# Substitutions in a minibinder against ferrous iron transport protein A

The target was ferrous iron transport protein A from Verrucomicrobiota, or possibly one domain of it.

Target sequence: MPRFGLALTLSPLKKANSIRAKAPEACCPEAATCPLSTVAAGTVVCIKQLIAQPDVVDRLREMGLGEQQRVRLVSRHPSLICQVCNARVALSEELAESILVEPIAC

Its site combined strand residues, mostly nonpolar apart from an arginine, with helices bearing both hydrophobic and charged side chains.

The starting minibinder had 75 residues: GRLLRYRKRYPKAPSEPGEILLLLKFIEETIQKIIDGELFPSVNPKNGLWIAVLHDTEDPNEYEIKFWYFPKPPQ

The binder's second strand, including W50, A52 and L54, paired through backbone hydrogen bonds with target R88 to S92. Its first helix lay against target V74, P78 and I81, and its third strand against target V56, R59 and M63. All substitutions below were in the binder. No binder was made or assayed; structures and binding effects alike were computed.

## Candidate 1: W50A, W68Y and F70L

Under W50A, W68Y and F70L, predicted binding was far worse. Binder W50 had covered target A90, L91 and S92, while binder W68 and F70 had rested on the helical patch around target R59. The variant could not be placed reliably. Lost aromatic surface was a plausible cause, but no single substitution could be blamed. The starting design was kept.

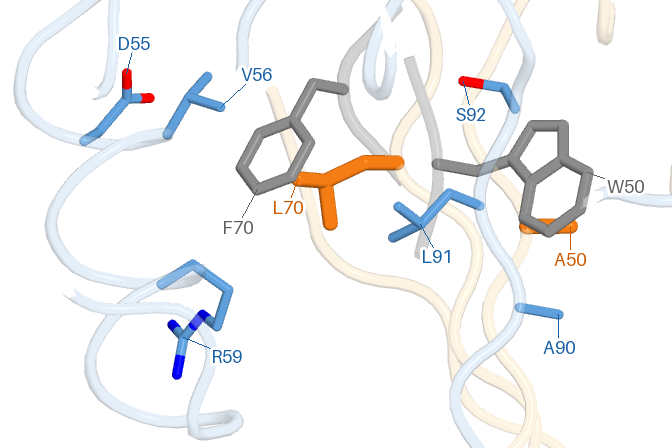
W50A and F70L overlaid on the earlier pose, with old side chains gray, new ones orange and target residues, including V56, R59 and A90 to S92, blue. Each close-up shows one of several predicted models, with close polar atoms joined by dashes; only those that persist from model to model count as bonds in the text.

## Candidate 2: A52S and L54E

Benchmarked against the starting design, the A52S and L54E variant ranked far lower for predicted binding. The original residues had made backbone hydrogen bonds to target A90 and R88, respectively. No dependable arrangement emerged, so glutamate's potential attraction to target R88 apparently did not offset making the pairing strand more polar.

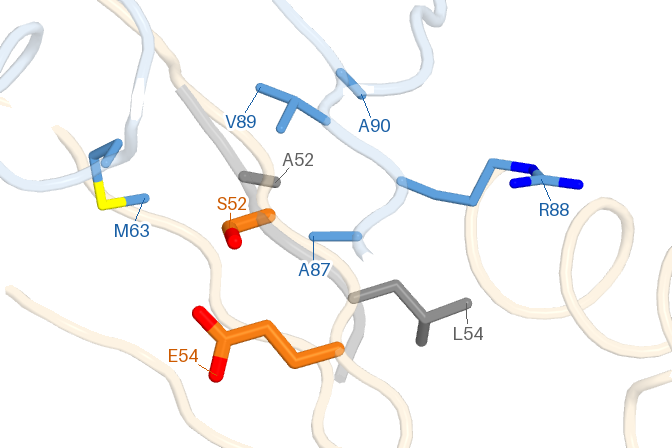
A52S and L54E overlaid on the earlier pose, near target M63 and A87 to A90.

## Candidate 3: L49K, A52W and W68Y

The computed result for L49K, A52W and W68Y was much weaker binding. Binder L49 had touched target E94 and L95, and binder W68 target R59 and M63. Tryptophan at binder position 52 may have crowded the paired strands, but the complex was too uncertain to show this, and the three effects were not separated.

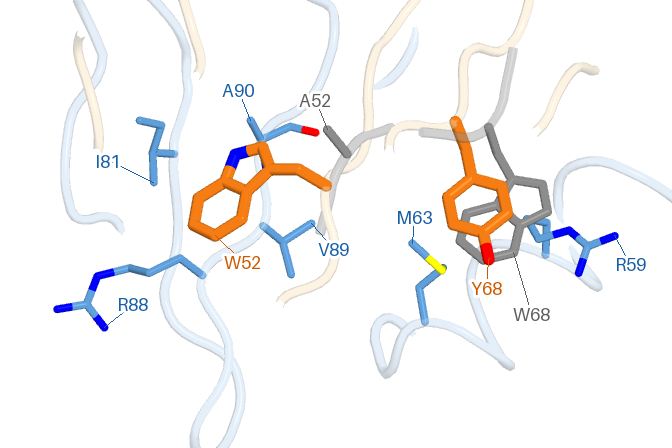
A52W and W68Y overlaid on the earlier pose, near target R59, M63, I81 and A90.

## Candidate 4: W50A

All told, the W50A variant was predicted to bind far more weakly. Alanine can in principle keep the backbone hydrogen bonds to target S92, yet no trustworthy complex formed. This suggested that strand pairing needed support from the broad ring lying over target A90, L91 and S92.

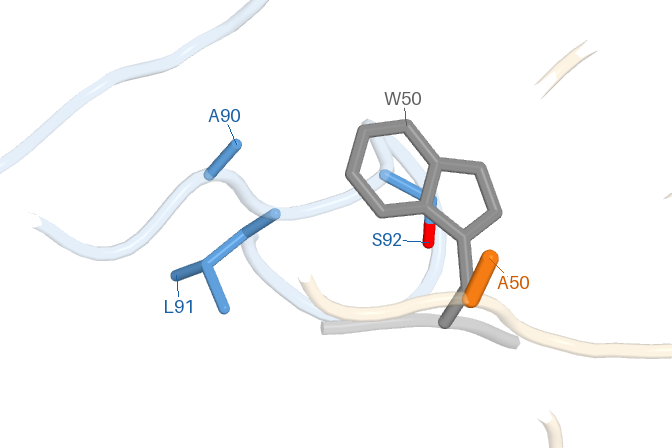
W50A beside target A90, L91 and S92.

## Candidate 5: W50N

Given W50N, modelled binding dropped sharply. The binder again lacked a well-defined placement. Asparagine offers hydrogen bonding groups but little nonpolar surface, and it probably could not replace the ring's cover of target A90 to S92.

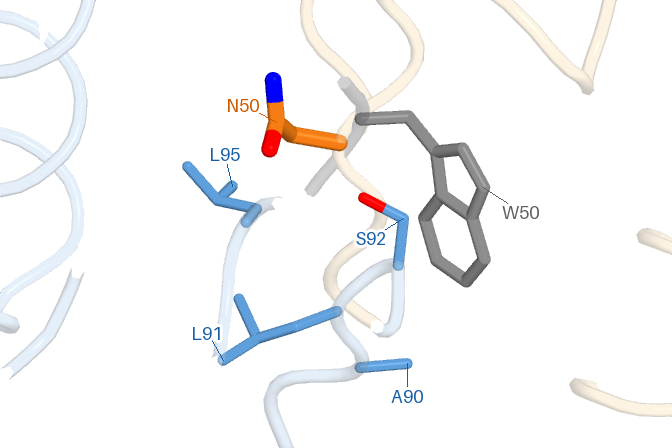
W50N overlaid on the earlier pose, near target A90, L91, S92 and L95.

## Candidate 6: I27T and W50Y

Under I27T and W50Y, predicted binding was worse. Binder Y50 preserved tryptophan's packing and backbone bonds, as another aromatic residue might. In the binder's helix, T27 lost its hold on target I81, and binder E28 left target P78. The contacts pointed toward the helix, although a cost from tyrosine could not be excluded.

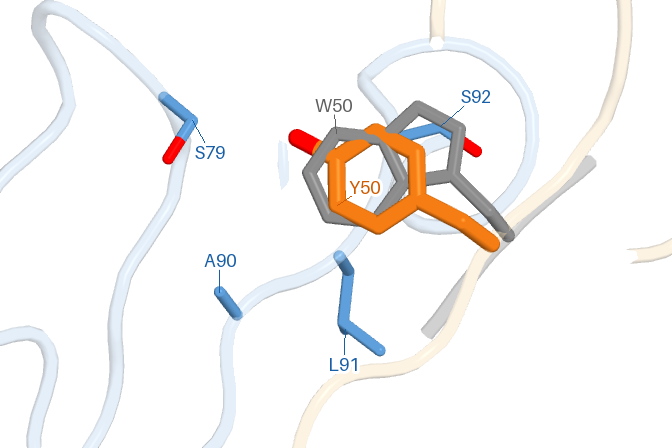
W50Y beside target S79, A90, L91 and S92.

## Candidate 7: V53W, F70L and K72E

Against the starting design, the V53W, F70L and K72E variant ranked lower for predicted binding. Binder V53 had nestled against target M63 and V89, binder F70 against target V56 and R59, and binder K72 had formed a salt bridge with target E94. Crowding, reduced packing and charge repulsion were all possible, with no reliable structure to distinguish them.

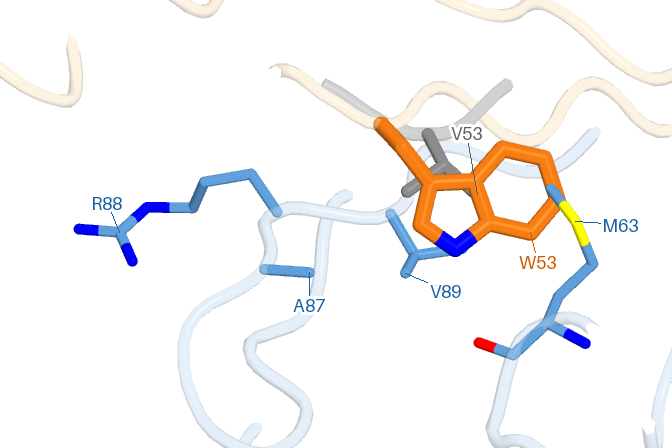
V53W overlaid on the earlier pose, near target M63 and A87 to V89.

## Candidate 8: L24A, A52E and F70L

For L24A, A52E and F70L, the computation gave much weaker binding. The substitutions shortened a helix side chain that had met target V74 and I81, put a charge opposite target A90, and removed a ring from target V56 and R59. Any of these might have contributed, and the new contacts remained unresolved.

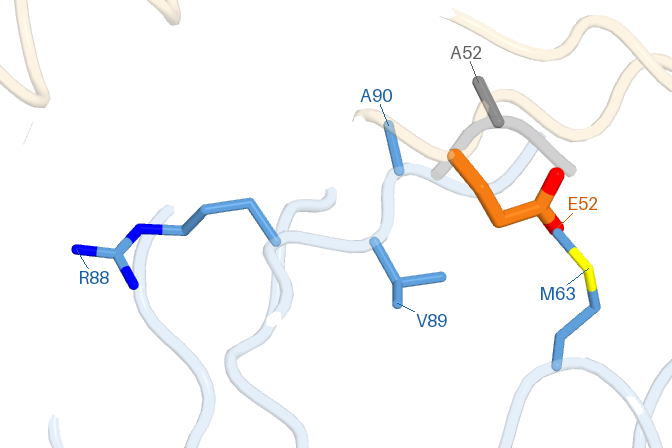
A52E overlaid on the earlier pose, near target M63 and R88 to A90.

## Candidate 9: I27T

Overall, the I27T variant was expected to bind more weakly. The contact with target I81 disappeared, as did that between binder E28 and target P78. Binder G48 gained a backbone hydrogen bond to target S92, and binder I51 reached target L65, without making up the loss. Threonine was probably too short and polar for this patch.

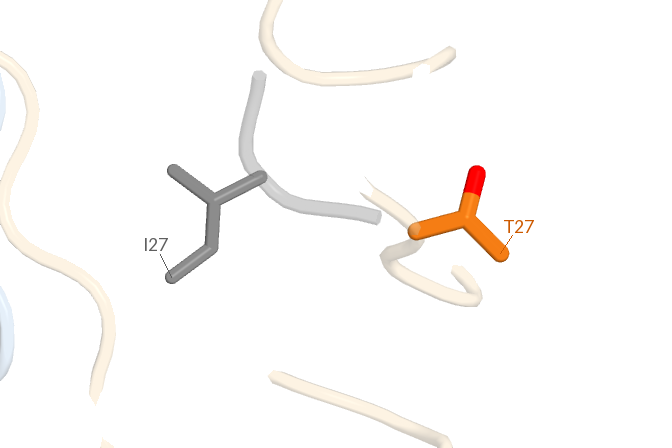
I27T with the old binder overlaid on the new pose and no target residue near enough to draw.

## Candidate 10: A52N

With A52N, predicted binding fell steeply. Alanine's contact had been a backbone hydrogen bond with target A90, yet changing its side chain left no credible complex. A position that binds through its backbone can still constrain its side chain, and this one seemed to need something small and nonpolar. The starting design remained the best design so far.

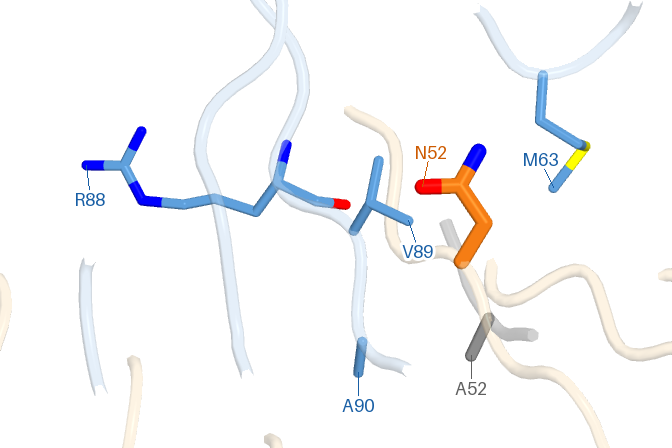
A52N overlaid on the earlier pose, near target M63 and R88 to A90.

## Candidate 11: L54M

Under L54M, predicted binding was better. Methionine kept leucine's backbone bond and packing with target R88. The gains appeared in the helix, where binder I27 met target R88 and binder I31 met target A90. The benefit may therefore have been indirect and dependent on the neighbouring residues. L54M was carried forward.

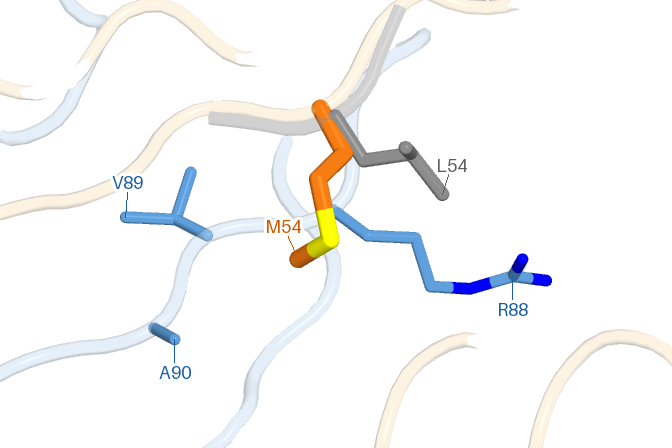
L54M beside target R88, V89 and A90.

## Candidate 12: H55E

Compared with the best design so far, the H55E variant ranked higher for predicted binding. Histidine, on the second strand, had made no lasting contact, and glutamate only grazed target A87. The binder shifted, however, and its E16 and E19 formed salt bridges with target R88, while its I27, E28 and I31 lost contacts. The new charge pairing was a likelier explanation than any direct grip by binder E55. H55E was kept.

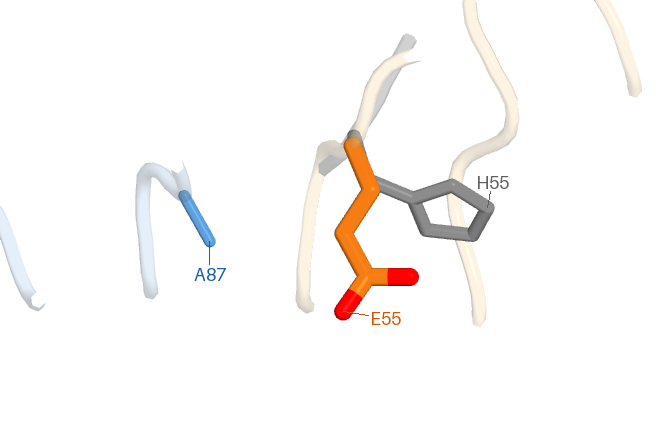
H55E beside target A87.

## Candidate 13: L23F, L49N and W68Y

Tighter binding was computed for L23F, L49N and W68Y. In the binder's helix, L23 had touched only target I81, whereas phenylalanine also spread over target R88, V89 and A90. Binder N49 gave up packing with target E94 but hydrogen bonded to the backbone of target L95, and binder Y68 stayed on target R59 and M63. Binder M54 lost its backbone bond to target R88. Wider packing and the new polar bond may both have helped, and all three substitutions went forward together.

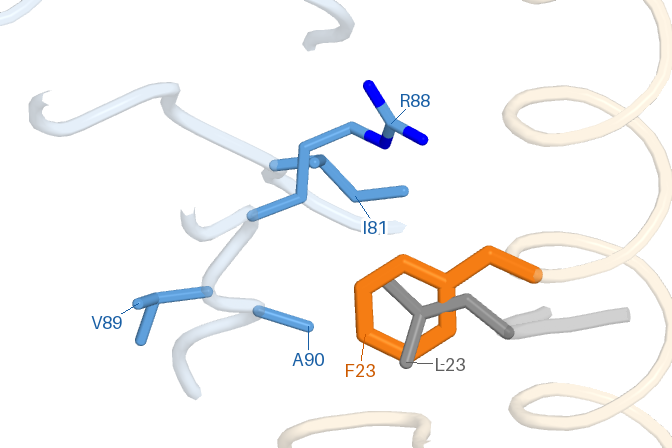
L23F beside target I81, R88, V89 and A90.

## Candidate 14: E28K, I51Y and K72R

On balance, the E28K, I51Y and K72R variant was predicted to bind about as well as the best design so far. Binder K28 lost target P78, and binder Y51 kept target M63 and L95 but lost target R59, L60 and L91. Binder R72 retained the salt bridge and added packing with target E94, while binder M54 regained target R88. Gains and losses apparently cancelled, and the set was not adopted.

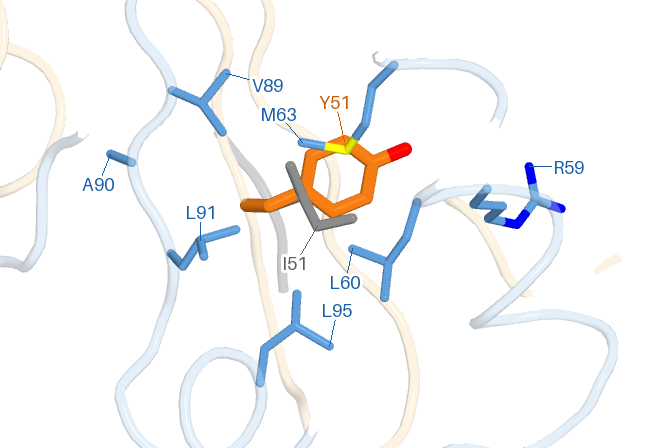
I51Y among target residues including R59, L60, M63, L91 and L95.

## Candidate 15: W50I

Modelled binding, given W50I, dropped sharply. Isoleucine kept the backbone hydrogen bonds to target S92 but lost the packing across target A90 to S92, and the binder moved. Hydrophobicity alone seemed insufficient here, perhaps because a branched side chain cannot cover the strand as a flat ring does. The tryptophan stayed.

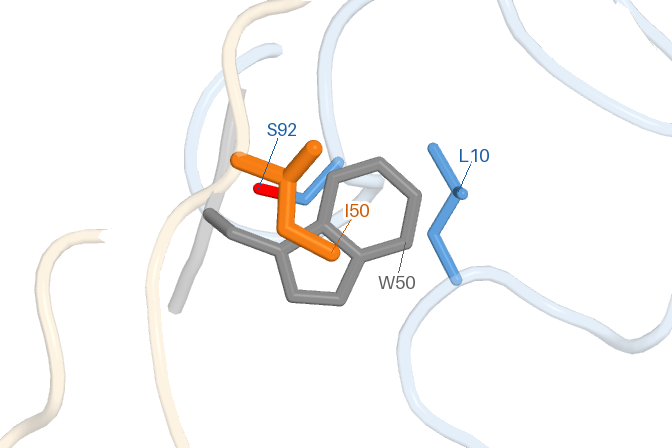
W50I near target L10 and S92, with the old binder overlaid on the new pose.

## Candidate 16: L3K and E19A

Under L3K and E19A, predicted binding improved. Binder position 3, in a loop, had no stable contact before or after, and binder A19 only brushed target R88 where glutamate had made a salt bridge. Binder I20 moved from target R88 to I81 and binder M54 recovered its backbone bond, but binder R5 approached the like charge of target R59. These mixed changes did not clearly explain the gain. Both substitutions were carried forward.

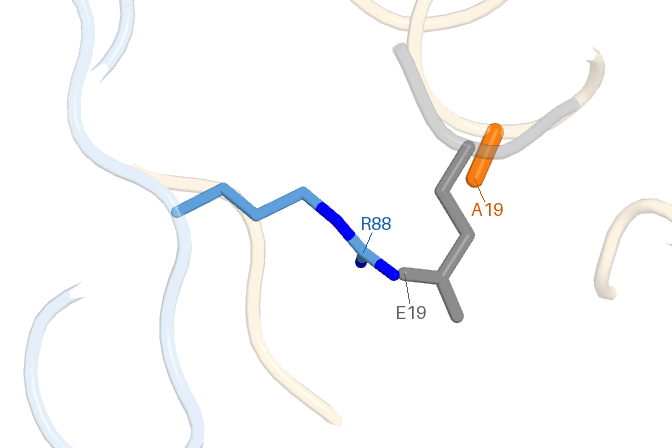
E19A near target R88, with the old binder overlaid on the new pose.

## Candidate 17: F23L, V53S and M54L

Benchmarked against the best design so far, the F23L, V53S and M54L variant ranked about equally for predicted binding. Binder L23 held target I81 and R88 but not V89 or A90. Binder S53 only skimmed target M63 and V89, and binder L54 kept methionine's contacts. The contacts did not explain why reduced packing cost so little. The set was not kept.

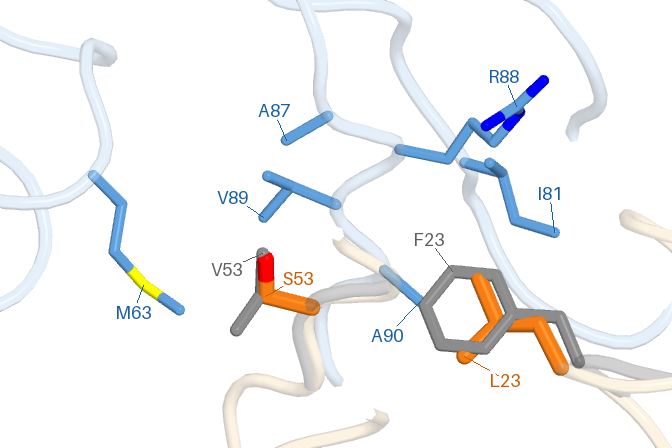
F23L and V53S near target M63, I81 and A87 to A90.

## Candidate 18: M54N

Computed binding for M54N was essentially unaltered. Asparagine lost the packing against target R88 but kept the backbone hydrogen bond. In this background the side chain seemed to matter little, despite methionine's earlier advantage over leucine. Methionine was retained.

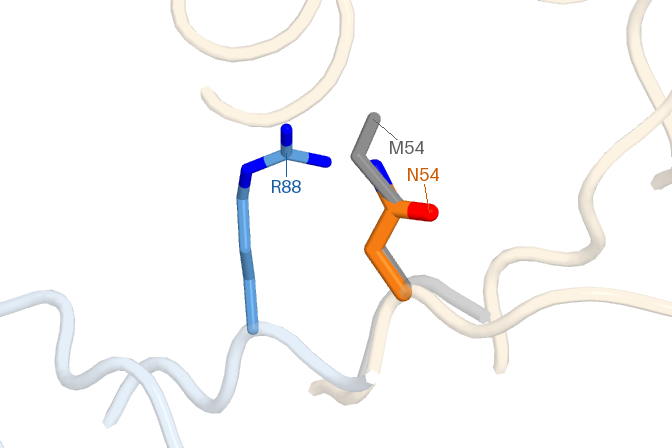
M54N beside target R88.

## Candidate 19: F23W and K72R

All told, the F23W and K72R variant was predicted to bind far more weakly. Binder W23 lost phenylalanine's contacts with target I81 and R88 to A90, the binder shifted, and its E16 parted from target R88. Binder R72 still paired with target E94. An oversized ring at binder position 23 was the likelier cause, though it was not tried alone. Neither substitution was kept.

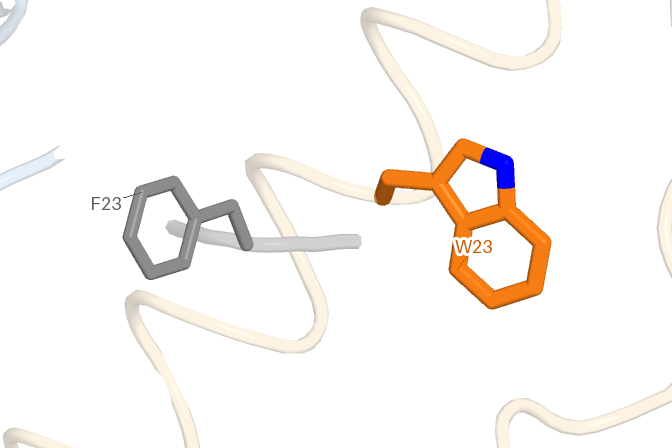
F23W with the old binder overlaid on the new pose and no target residue near enough to draw.

## The final design

Candidate 16 was the best overall, with far better predicted binding than the start. It carried L3K, E19A, L23F, L49N, L54M, H55E and W68Y.

Final sequence: GRKLRYRKRYPKAPSEPGAILLFLKFIEETIQKIIDGELFPSVNPKNGNWIAVMEDTEDPNEYEIKFYYFPKPPQ

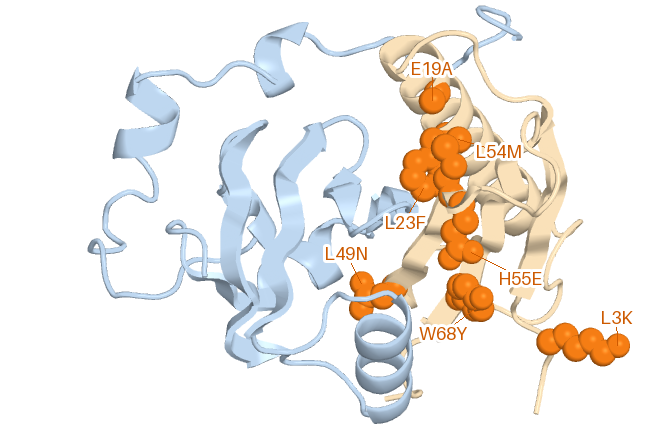
The final complex, with the target pale blue, the binder pale orange and side chains that differ from the start as orange spheres.

## What this target wanted from a binder

The predictions favored a binder strand paired with target R88 to S92, carrying a broad aromatic ring at position 50 and alanine at 52. Tryptophan was the best supported ring, although tyrosine kept its contacts. Binder I51 reached the hydrophobic patch of target L60, M63, L91 and L95, while binder positions 53 and 54 tolerated small polar residues in the later design.

On one side of that strand, the predictions favored nonpolar helix residues around target I81, with phenylalanine or leucine at binder position 23 and isoleucine at 27, plus binder E16 pairing with target R88. On the other, the best design held aromatic residues at binder positions 68 and 70 over target R59, binder N49 against target L95, and a positive charge at binder position 72 beside target E94. Glutamate at binder position 55 was also favored, probably indirectly.

The predictions argued against nonaromatic residues at binder position 50, larger or more polar residues at 52, and threonine at 27. Tryptophan at 23 or 53 and charge reversal at 72 also looked unfavorable, though each was seen only in combination with other substitutions.